The target is a YARHG domain-containing protein from Devosia.

Target sequence: MLRGFVLTLALLAGTGAAMANCYEGLGCDDSAYFSKPQLRQLSCQSLWEVRNMIYQQNGYCFQSDRARKVFSNAGCWINDQGAVKLNVYERKNVATIAEVEKSRGCN

Starting nanobody, numbered sequentially along the chain: QVQLQESGGGLVQAGGSLRLSCAASERSFNLRTVGWFRQAPGREREFLAQISRSGSTTYYAESVKDRTTISRDNAKNTVYLEMNNLNADDTGIYFCAAKLTTSGPEESRYRYWGQGTQVTVSS

Co-folded model of the target and the binder:
């Protein structure tokens, strides 16, 4: 009687975890708090790009013409920006970037 | 708007070296990772090297890493590519490009591109 049928190797396929966006001097957007002094070195366009890359990484489908010209919606799944789930670092970083954008008069 | 300009192309003898420059006039250039790519006639554009905004982190394509150096001088807003032991397969148009992130050599991550400079290697 052959009882040796054990398919023991379920390969742990590495889940295709979303790759964080990492920036020299700032850190990664999902695991470090961005500093205002470092953010102030960025142009208004770069600040806007960094903030929106957080939403892109988390599945946001961009709605504005400006964002759709810069960011691909390929593979996005969330149409409501308020429904995008952000971790504690991402939430703080969005707020901090927005504060710097406002203080600089960025559009 | 980041505007990039390559220079230093031209005719080079086989076995020789090239030194290319990528310059921009904007402060935003100094806040970006810069990469070098090339496109040989009839081929897809290929990644060569990238350097972080401070210059402290570099990444090289395996095919060229043994003879290629990327560097930058942020006081001059300039990034350099040096390549030694040139051969005919190094002929092509060389592009510099810029992105915000430090990861991945993927061409699609580079948002701003120069017009390119021709390098021709003669035997």
């Amino acid at each position: 009687m052959l009882r040796g049928f054990v398919l023991t190797l379920a390969l742990l396929a590495g889940t295709g975890a979303a790759m964080a966006n990492c920036y020299e001097g700032l850190g990664c957007d999902d695991s470090a708090y961005f500093s205002k002094p470092q953010l102030r070195q960025l142009s208004c366009q770069s600040l806007w790009e960094v903030r929106n890359m957080i939403y892109q990484q988390n599945g946001y489908c961009f709605q504005s013409d400006r964002a759709r010209k810069v960011f691909s919606n390929a593979g996005c799944w969330i149409n409501d920006q308020g429904a995008v789930k952000l971790n504690v670092y991402e939430r703080k970083n969005v707020a901090t970037i927005a504060e710097v954008e406002k203080s600089r008069g960025c559009n | 708007q980041v505007q990039l300009q390559e220079s230093g192309g031209g005719l080079v003898q086989a076995g020789g070296s090239l030194r290319l420059s990528c310059a921009a006039s904007e402060r935003s250039f100094n806040l970006r990772t810069v990469g070098w790519f090339r496109q040989a006639p009839g081929r897809e554009r290929e990644f060569l090297a990238q350097i972080s905004r401070s210059g402290s982190t570099t990444y090289y394509a395996e095919s060229v890493k043994d003879r290629t150096t990327i560097s930058r001088d942020n006081a001059k807003n300039t990034v350099y590519l040096e390549m030694n032991n040139l051969n005919a397969d190094d002929t092509g148009i060389y592009f510099c490009a810029a992105k915000l992130t430090t990861s991945g050599p993927e061409e699609s991550r580079y948002r701003y591109w120069g017009q390119g400079t021709q390098v021709t290697v003669s035997s």

All structures and effects on binding described here are computed predictions, and none has been tested by experiment.

The first variant carries T102I in the binder's CDR3. T102 lies against target Y23 and E24, and its backbone forms a hydrogen bond with that of target C22. The modelled interface improves, and I102 is carried forward. Isoleucine keeps the backbone bond and the contact with E24, while its side chain now rests on C22 instead of Y23. It branches close to the backbone as threonine does, so it probably preserves the loop's shape while offering a more hydrophobic surface to the cysteine.

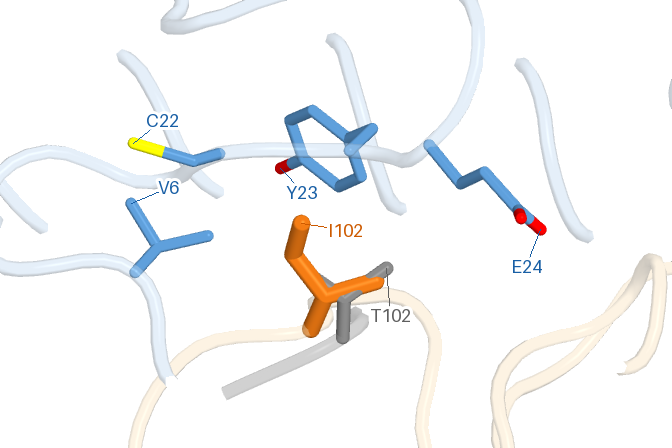
T102I beside target C22, Y23 and E24, with the old side chain in gray, the new one in orange and the target's residues in blue. Throughout, dashed lines are the polar contacts of just the one model drawn; some don't hold up in repeat predictions, and the text doesn't count them.

The next variant combines I102M and Y112L in CDR3. Binder Y112 lies against target E49, a helix residue, and hydrogen-bonds to it, while I102 covers target C22 and E24. The modelled interface deteriorates sharply. M102 keeps the backbone bond but trades side-chain contact with C22 for Y23, and L112 makes no lasting contact. Binder R53 and R111 lose their salt bridges to target E24 and E49, although binder L100 gains contact with target M53 and binder R109 a hydrogen bond to target N21. Poorer pairing with the glutamates is a plausible cause, but the two mutations cannot be judged separately.

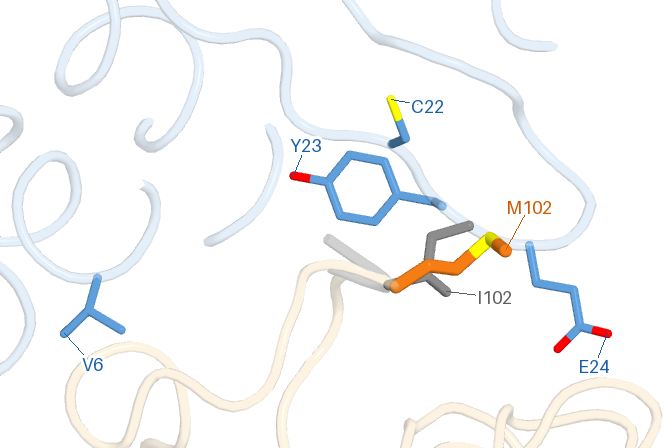
I102M with target C22, Y23 and E24.

In CDR1, L31F replaces a leucine that rests on target L42. The modelled interface is essentially unchanged, and leucine stays. The phenylalanine ring touches target Q41 as well as L42, so there appears to be room for a larger hydrophobic group, though it brings no clear gain in this setting.

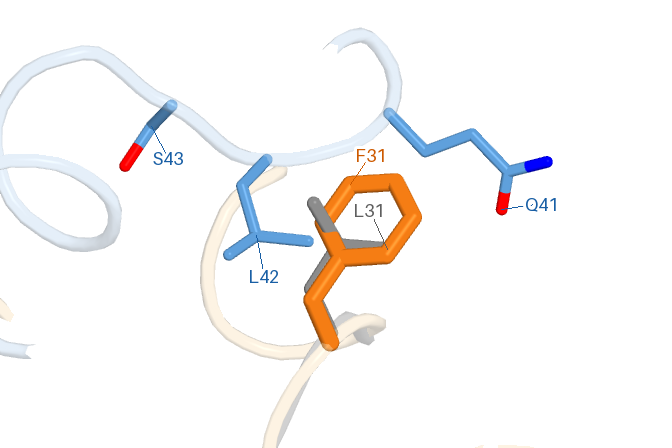
L31F with target Q41, L42 and S43.

L100F alters a CDR3 leucine that sits between target Y23, in a loop, and the helix residues S46 and E49. The result is a large deterioration of the modelled interface. F100 touches the same residues, but the binder changes position and its L31 loses contact with target L42. The rigid ring probably fits this space only by displacing the rest of the nanobody.

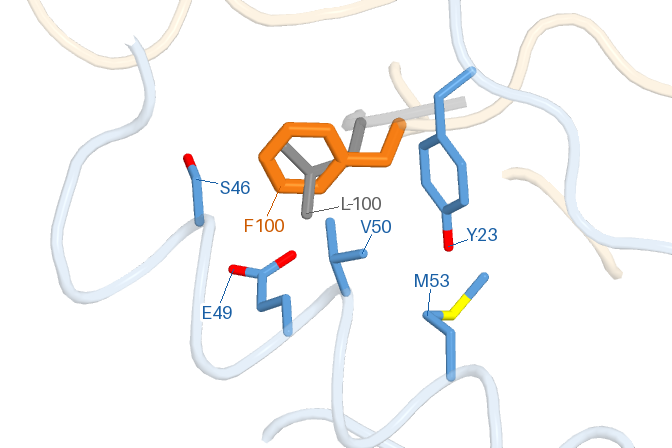
L100F among target Y23, S46, E49, V50 and M53.

Further along CDR3, S103I replaces a serine that only brushes target A20 and C22. Here the modelled interface deteriorates markedly. I103 gains contact with C22, but the binder shifts: its L31 leaves target L42, and its R53 loses both a salt bridge to target E24 and a hydrogen bond to that residue's backbone. A bulky side chain may be hard to accommodate so close to the target loop.

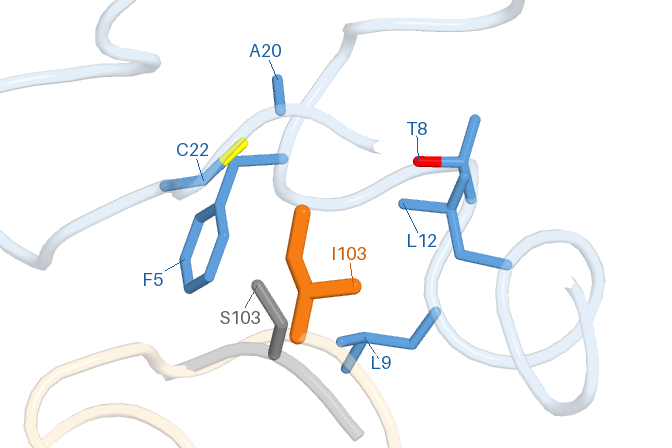
S103I with target A20 and C22 and the nearby F5, T8, L9 and L12.

I102N puts a polar amide in place of the binder isoleucine that covers target C22 and E24. The modelled interface deteriorates. The backbone bond to C22 survives, but the side chain now lies against target Y23, and binder R53 loses its salt bridge to E24. Since threonine, isoleucine and asparagine all keep the backbone bond, the differences among them probably arise from the side chain, with hydrophobic contact at C22 preferred.

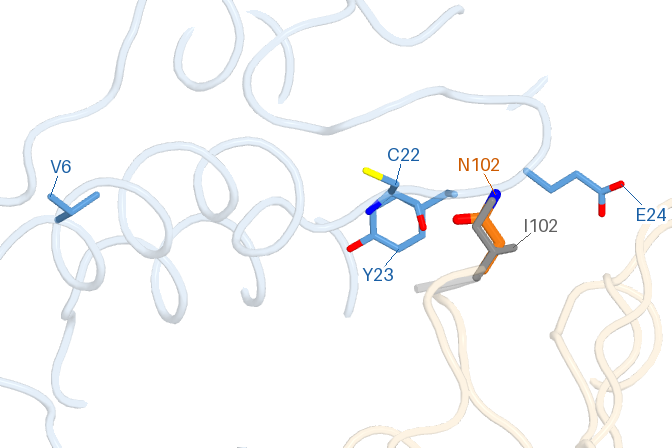
I102N with target C22, Y23 and E24.

T101S removes a methyl group from a CDR3 threonine that lies against target N21 and Y23. With this mutation the modelled interface deteriorates greatly. S101 retains only the Y23 contact, and the salt bridge between binder R111 and target E49 disappears. Threonine may both fill space beside N21 and restrain the loop, which would explain why so small a change is felt at another residue.

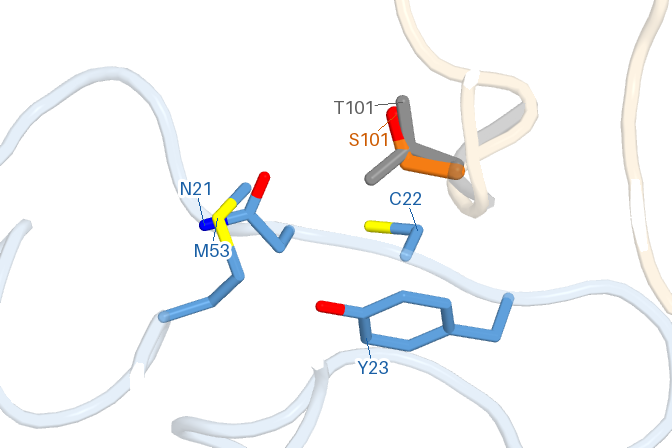
T101S with target N21, C22, Y23 and M53.

Another variant pairs R32S in CDR1 with R109F in CDR3. Binder R32 forms a hydrogen bond with target S46 and a salt bridge with E49, whereas binder R109 only grazes target M19 and N21. Together the mutations make the modelled interface deteriorate. Neither new residue holds on to the target, and the binder settles in a different position. Giving up polar contacts with nothing in return may be the cost, but the share of each mutation is unknown.

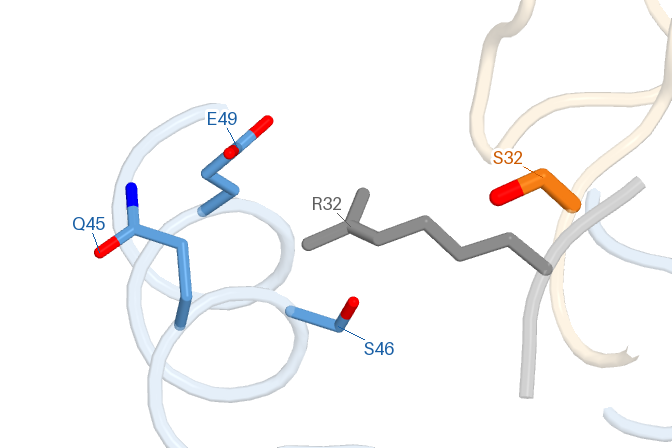
R32S with target Q45, S46 and E49.

R53H in CDR2 is tried together with L100R in CDR3. Binder R53 engages target E24 through side-chain contact, a salt bridge and hydrogen bonds involving the backbone, and it also bonds to target Q38. Binder L100 lies among target Y23, S46 and E49. The modelled interface deteriorates severely, and the binder can no longer be placed reliably, so no new contacts can be described. A charge in the leucine's space could be costly even with E49 nearby, although the histidine may also contribute.

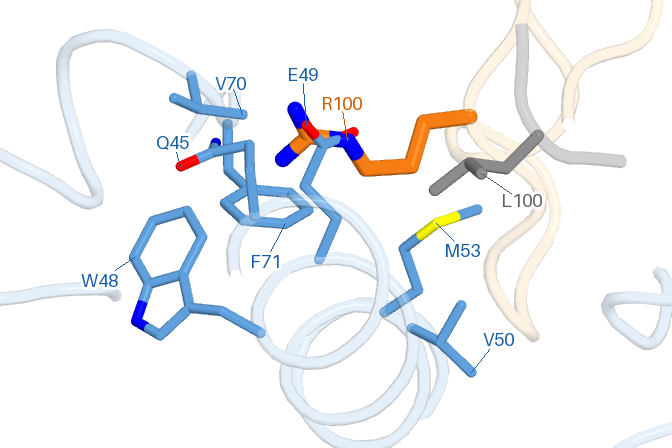
L100R laid onto the earlier design's pose, with target Q45, W48, E49, V50, M53, V70 and F71.

R32F and R53P replace two binder arginines at once, the first bonded to target S46 and E49 and the second to target E24 and Q38. The modelled interface improves, and both mutations join I102 in the best design so far. F32 only skims S46, and P53 lies against E24 with none of the arginine's polar bonds. Binder L100 now also reaches target M53, while binder R111 loses contact with target F71. These contacts do not readily explain the gain. Proline may stiffen CDR2, and the exposed salt bridges may have been worth little, but neither mutation can be credited alone.

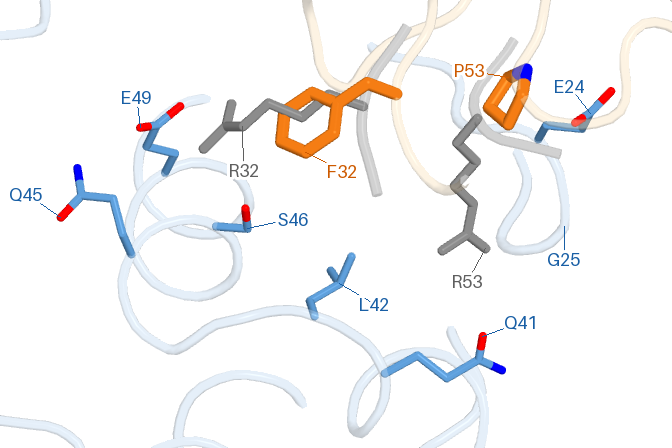
R53P and R32F with target E24, G25, Q41, L42, Q45, S46 and E49.

R111N shortens a CDR3 arginine that forms a salt bridge with target E49, lies against target V70 and hydrogen-bonds to the V70 backbone. A deterioration of the modelled interface follows. N111 makes only marginal contact with either residue, although binder Y112 gains contact with E49. Asparagine is probably too short to span the gap.

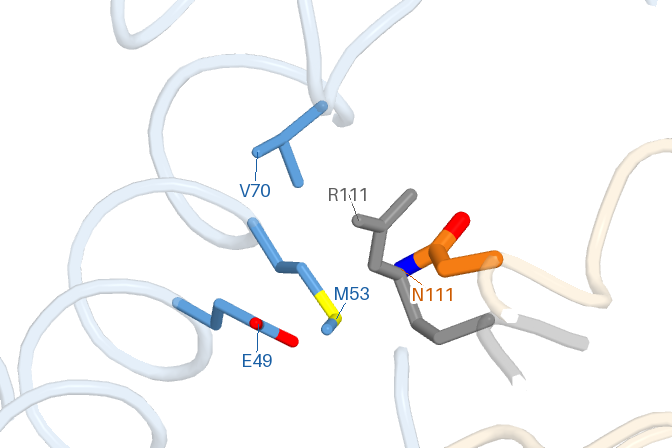
R111N with target E49, M53 and V70.

S103L changes the binder serine that, in the best design so far, hydrogen-bonds to the backbone of target A20 and C22. The modelled interface deteriorates. L103 touches C22 but has no hydroxyl to make those bonds. Taken with the isoleucine variant, this suggests that a small polar residue suits the position better than a large hydrophobic one.

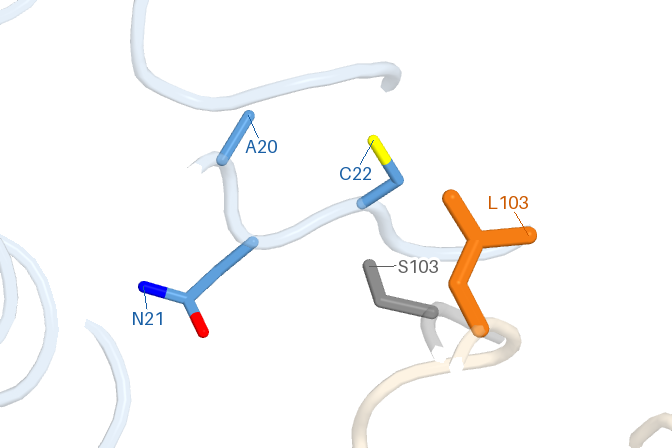
S103L with target A20, N21 and C22.

L100M substitutes a flexible, unbranched chain for the binder leucine, which now contacts target Y23, S46, E49 and M53. This variant's modelled interface deteriorates as well. M100 keeps Y23 and S46 and picks up target L42, but leaves E49 and M53. Similar size and hydrophobicity seem insufficient without leucine's branched shape.

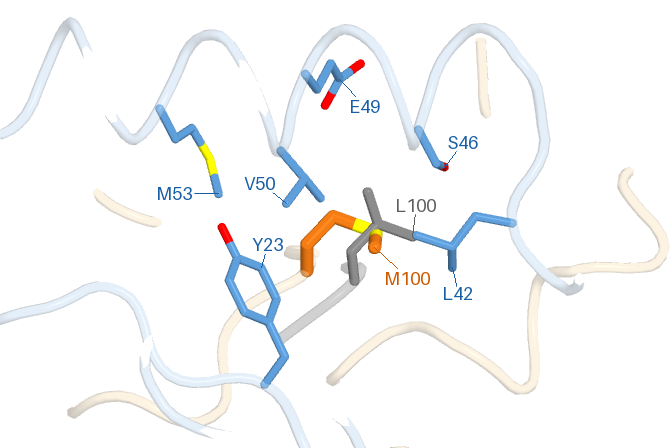
L100M with target Y23, L42, S46, E49, V50 and M53.

R111F places an aromatic ring where the binder's arginine pairs with target E49 and contacts V70. The modelled interface neither improves nor deteriorates appreciably, and R111 is retained. F111 lacks the polar bonds but spreads over target E49, M53, V70 and F71. Broader nonpolar contact appears to compensate for the salt bridge. Set beside the asparagine variant, this suggests that reaching the target matters more here than carrying a charge.

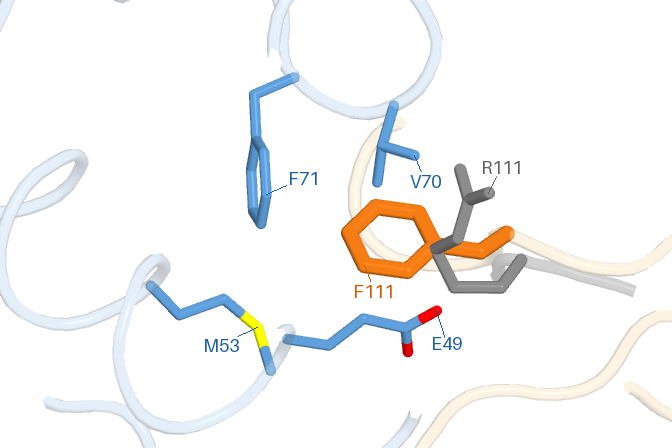
R111F with target E49, M53, V70 and F71.

L100A cuts the binder side chain lying among target Y23, S46, E49 and M53 back to a methyl group. The modelled interface deteriorates drastically, and no dependable binding arrangement emerges. Alanine presumably leaves this space empty, removing a contact that ties the target's loop and helix to the same binder residue.

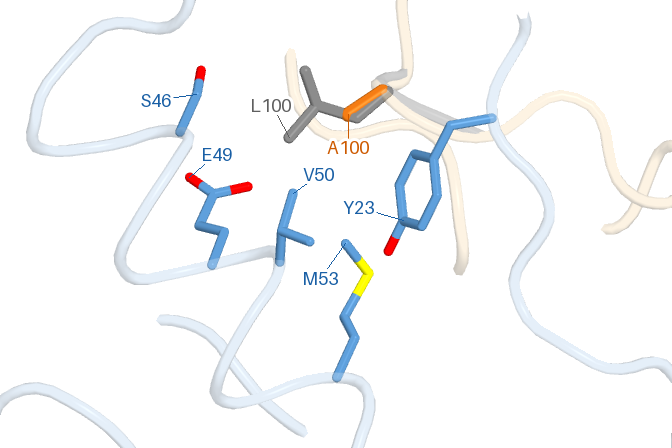
L100A laid onto the earlier design's pose, with target Y23, S46, E49, V50 and M53.

P53R and I102L together restore the CDR2 arginine and move the branch point of the CDR3 side chain. Binder P53 rests against target E24, and binder I102 against C22 and E24. The outcome is a steep deterioration of the modelled interface. The binder shifts, with R53 touching E24, bonding to it through the arginine's backbone and forming hydrogen bonds with target Q38 and Q41. L102 keeps only its backbone bond to C22. The lost side-chain contact at 102 may outweigh the added polar bonds, though the loss of proline could matter too.

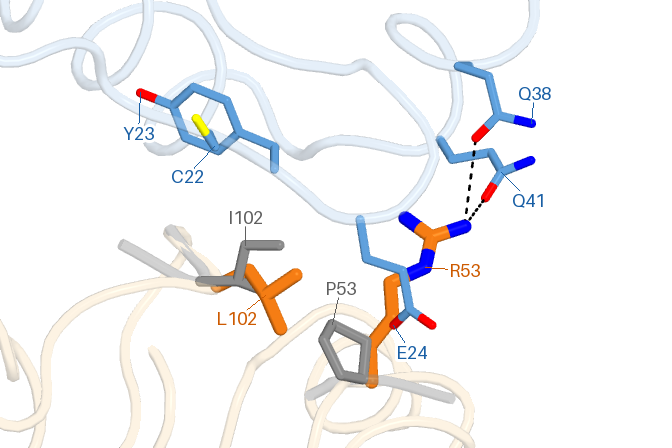
P53R and I102L with target C22, Y23, E24, Q38 and Q41.

L100W brings the largest side chain to the binder position surrounded by target Y23, S46, E49 and M53. The modelled interface deteriorates strongly. W100 touches Y23, L42 and S46 and donates a hydrogen bond to E49, but it does not contact M53. As with phenylalanine, a flat ring seems a poor match for this space, and the new bond does not make up the difference.

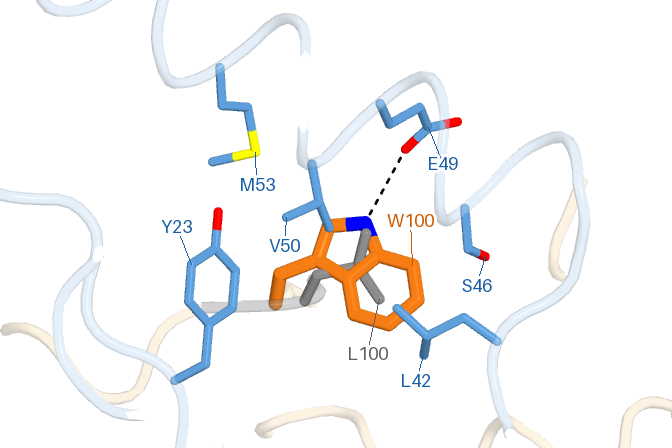
L100W with target Y23, L42, S46, E49, V50 and M53.

L31F is now tried with F32 and P53 in place, where the binder's leucine touches target Q41 and L42. The modelled interface improves, and F31 is kept. The ring meets the same residues as the leucine, so the contacts alone do not explain the gain. It may cover them more fully now that its CDR1 neighbor and CDR2 have changed. The same mutation was neutral earlier, which suggests that its value depends on the surrounding sequence.

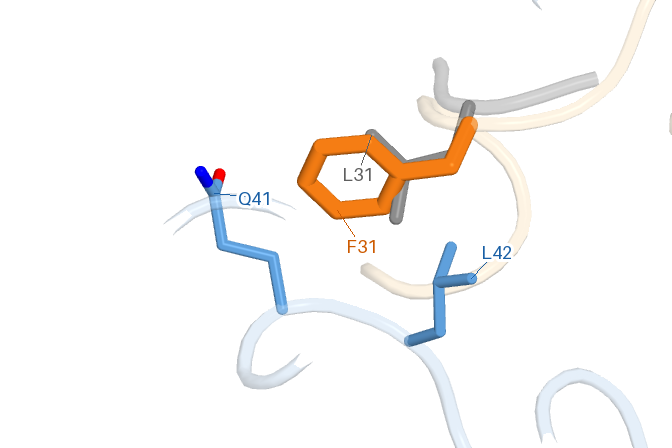
L31F with target Q41 and L42.

The best design overall carries L31F, R32F, R53P and T102I. Its modelled interface is greatly improved over the starting one and is predicted with confidence.

Final sequence: QVQLQESGGGLVQAGGSLRLSCAASERSFNFFTVGWFRQAPGREREFLAQISPSGSTTYYAESVKDRTTISRDNAKNTVYLEMNNLNADDTGIYFCAAKLTISGPEESRYRYWGQGTQVTVSS

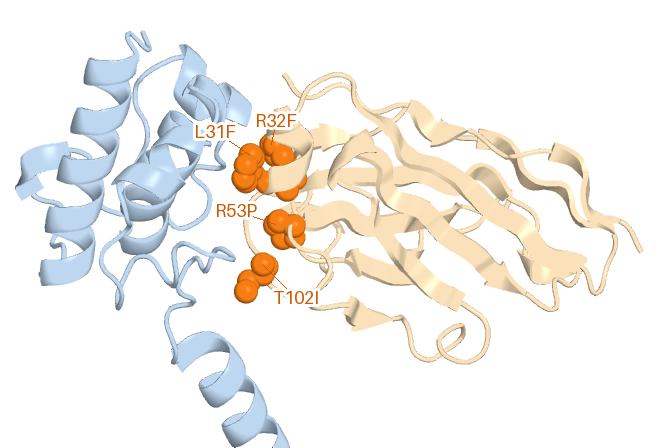
The whole final complex, with the target in pale blue, the binder in pale orange and the side chains that differ from the start as orange spheres.

The predictions favor a binder whose CDR3 fits closely against the target's N21 to E24 loop and the helix bearing S46, E49 and M53. Binder position 100 links the two and prefers leucine to every smaller, unbranched or aromatic replacement tried alone. Position 101 prefers threonine to serine against target N21 and Y23. Position 102 does best with isoleucine, which adds hydrophobic contact with target C22 to a backbone hydrogen bond, and position 103 favors a small polar serine.

Around this core, target E24 receives hydrogen bonds from binder S52, S54 and S56, and target E49 one from binder Y112, though none of these residues was varied alone. Binder position 111 needs a side chain large enough to reach target E49 and V70, with arginine and phenylalanine serving about equally. At target Q41 and L42, binder F31 is favored once F32 and P53 are present, a pair supported only in combination.

The changes to avoid are reshaping binder L100, trimming T101 or R111, putting a polar side chain at 102 and adding hydrophobic bulk at 103. Extra hydrogen bonds and salt bridges are an unreliable guide on this target, where predicted binding seems to depend more on how well the side chains fit.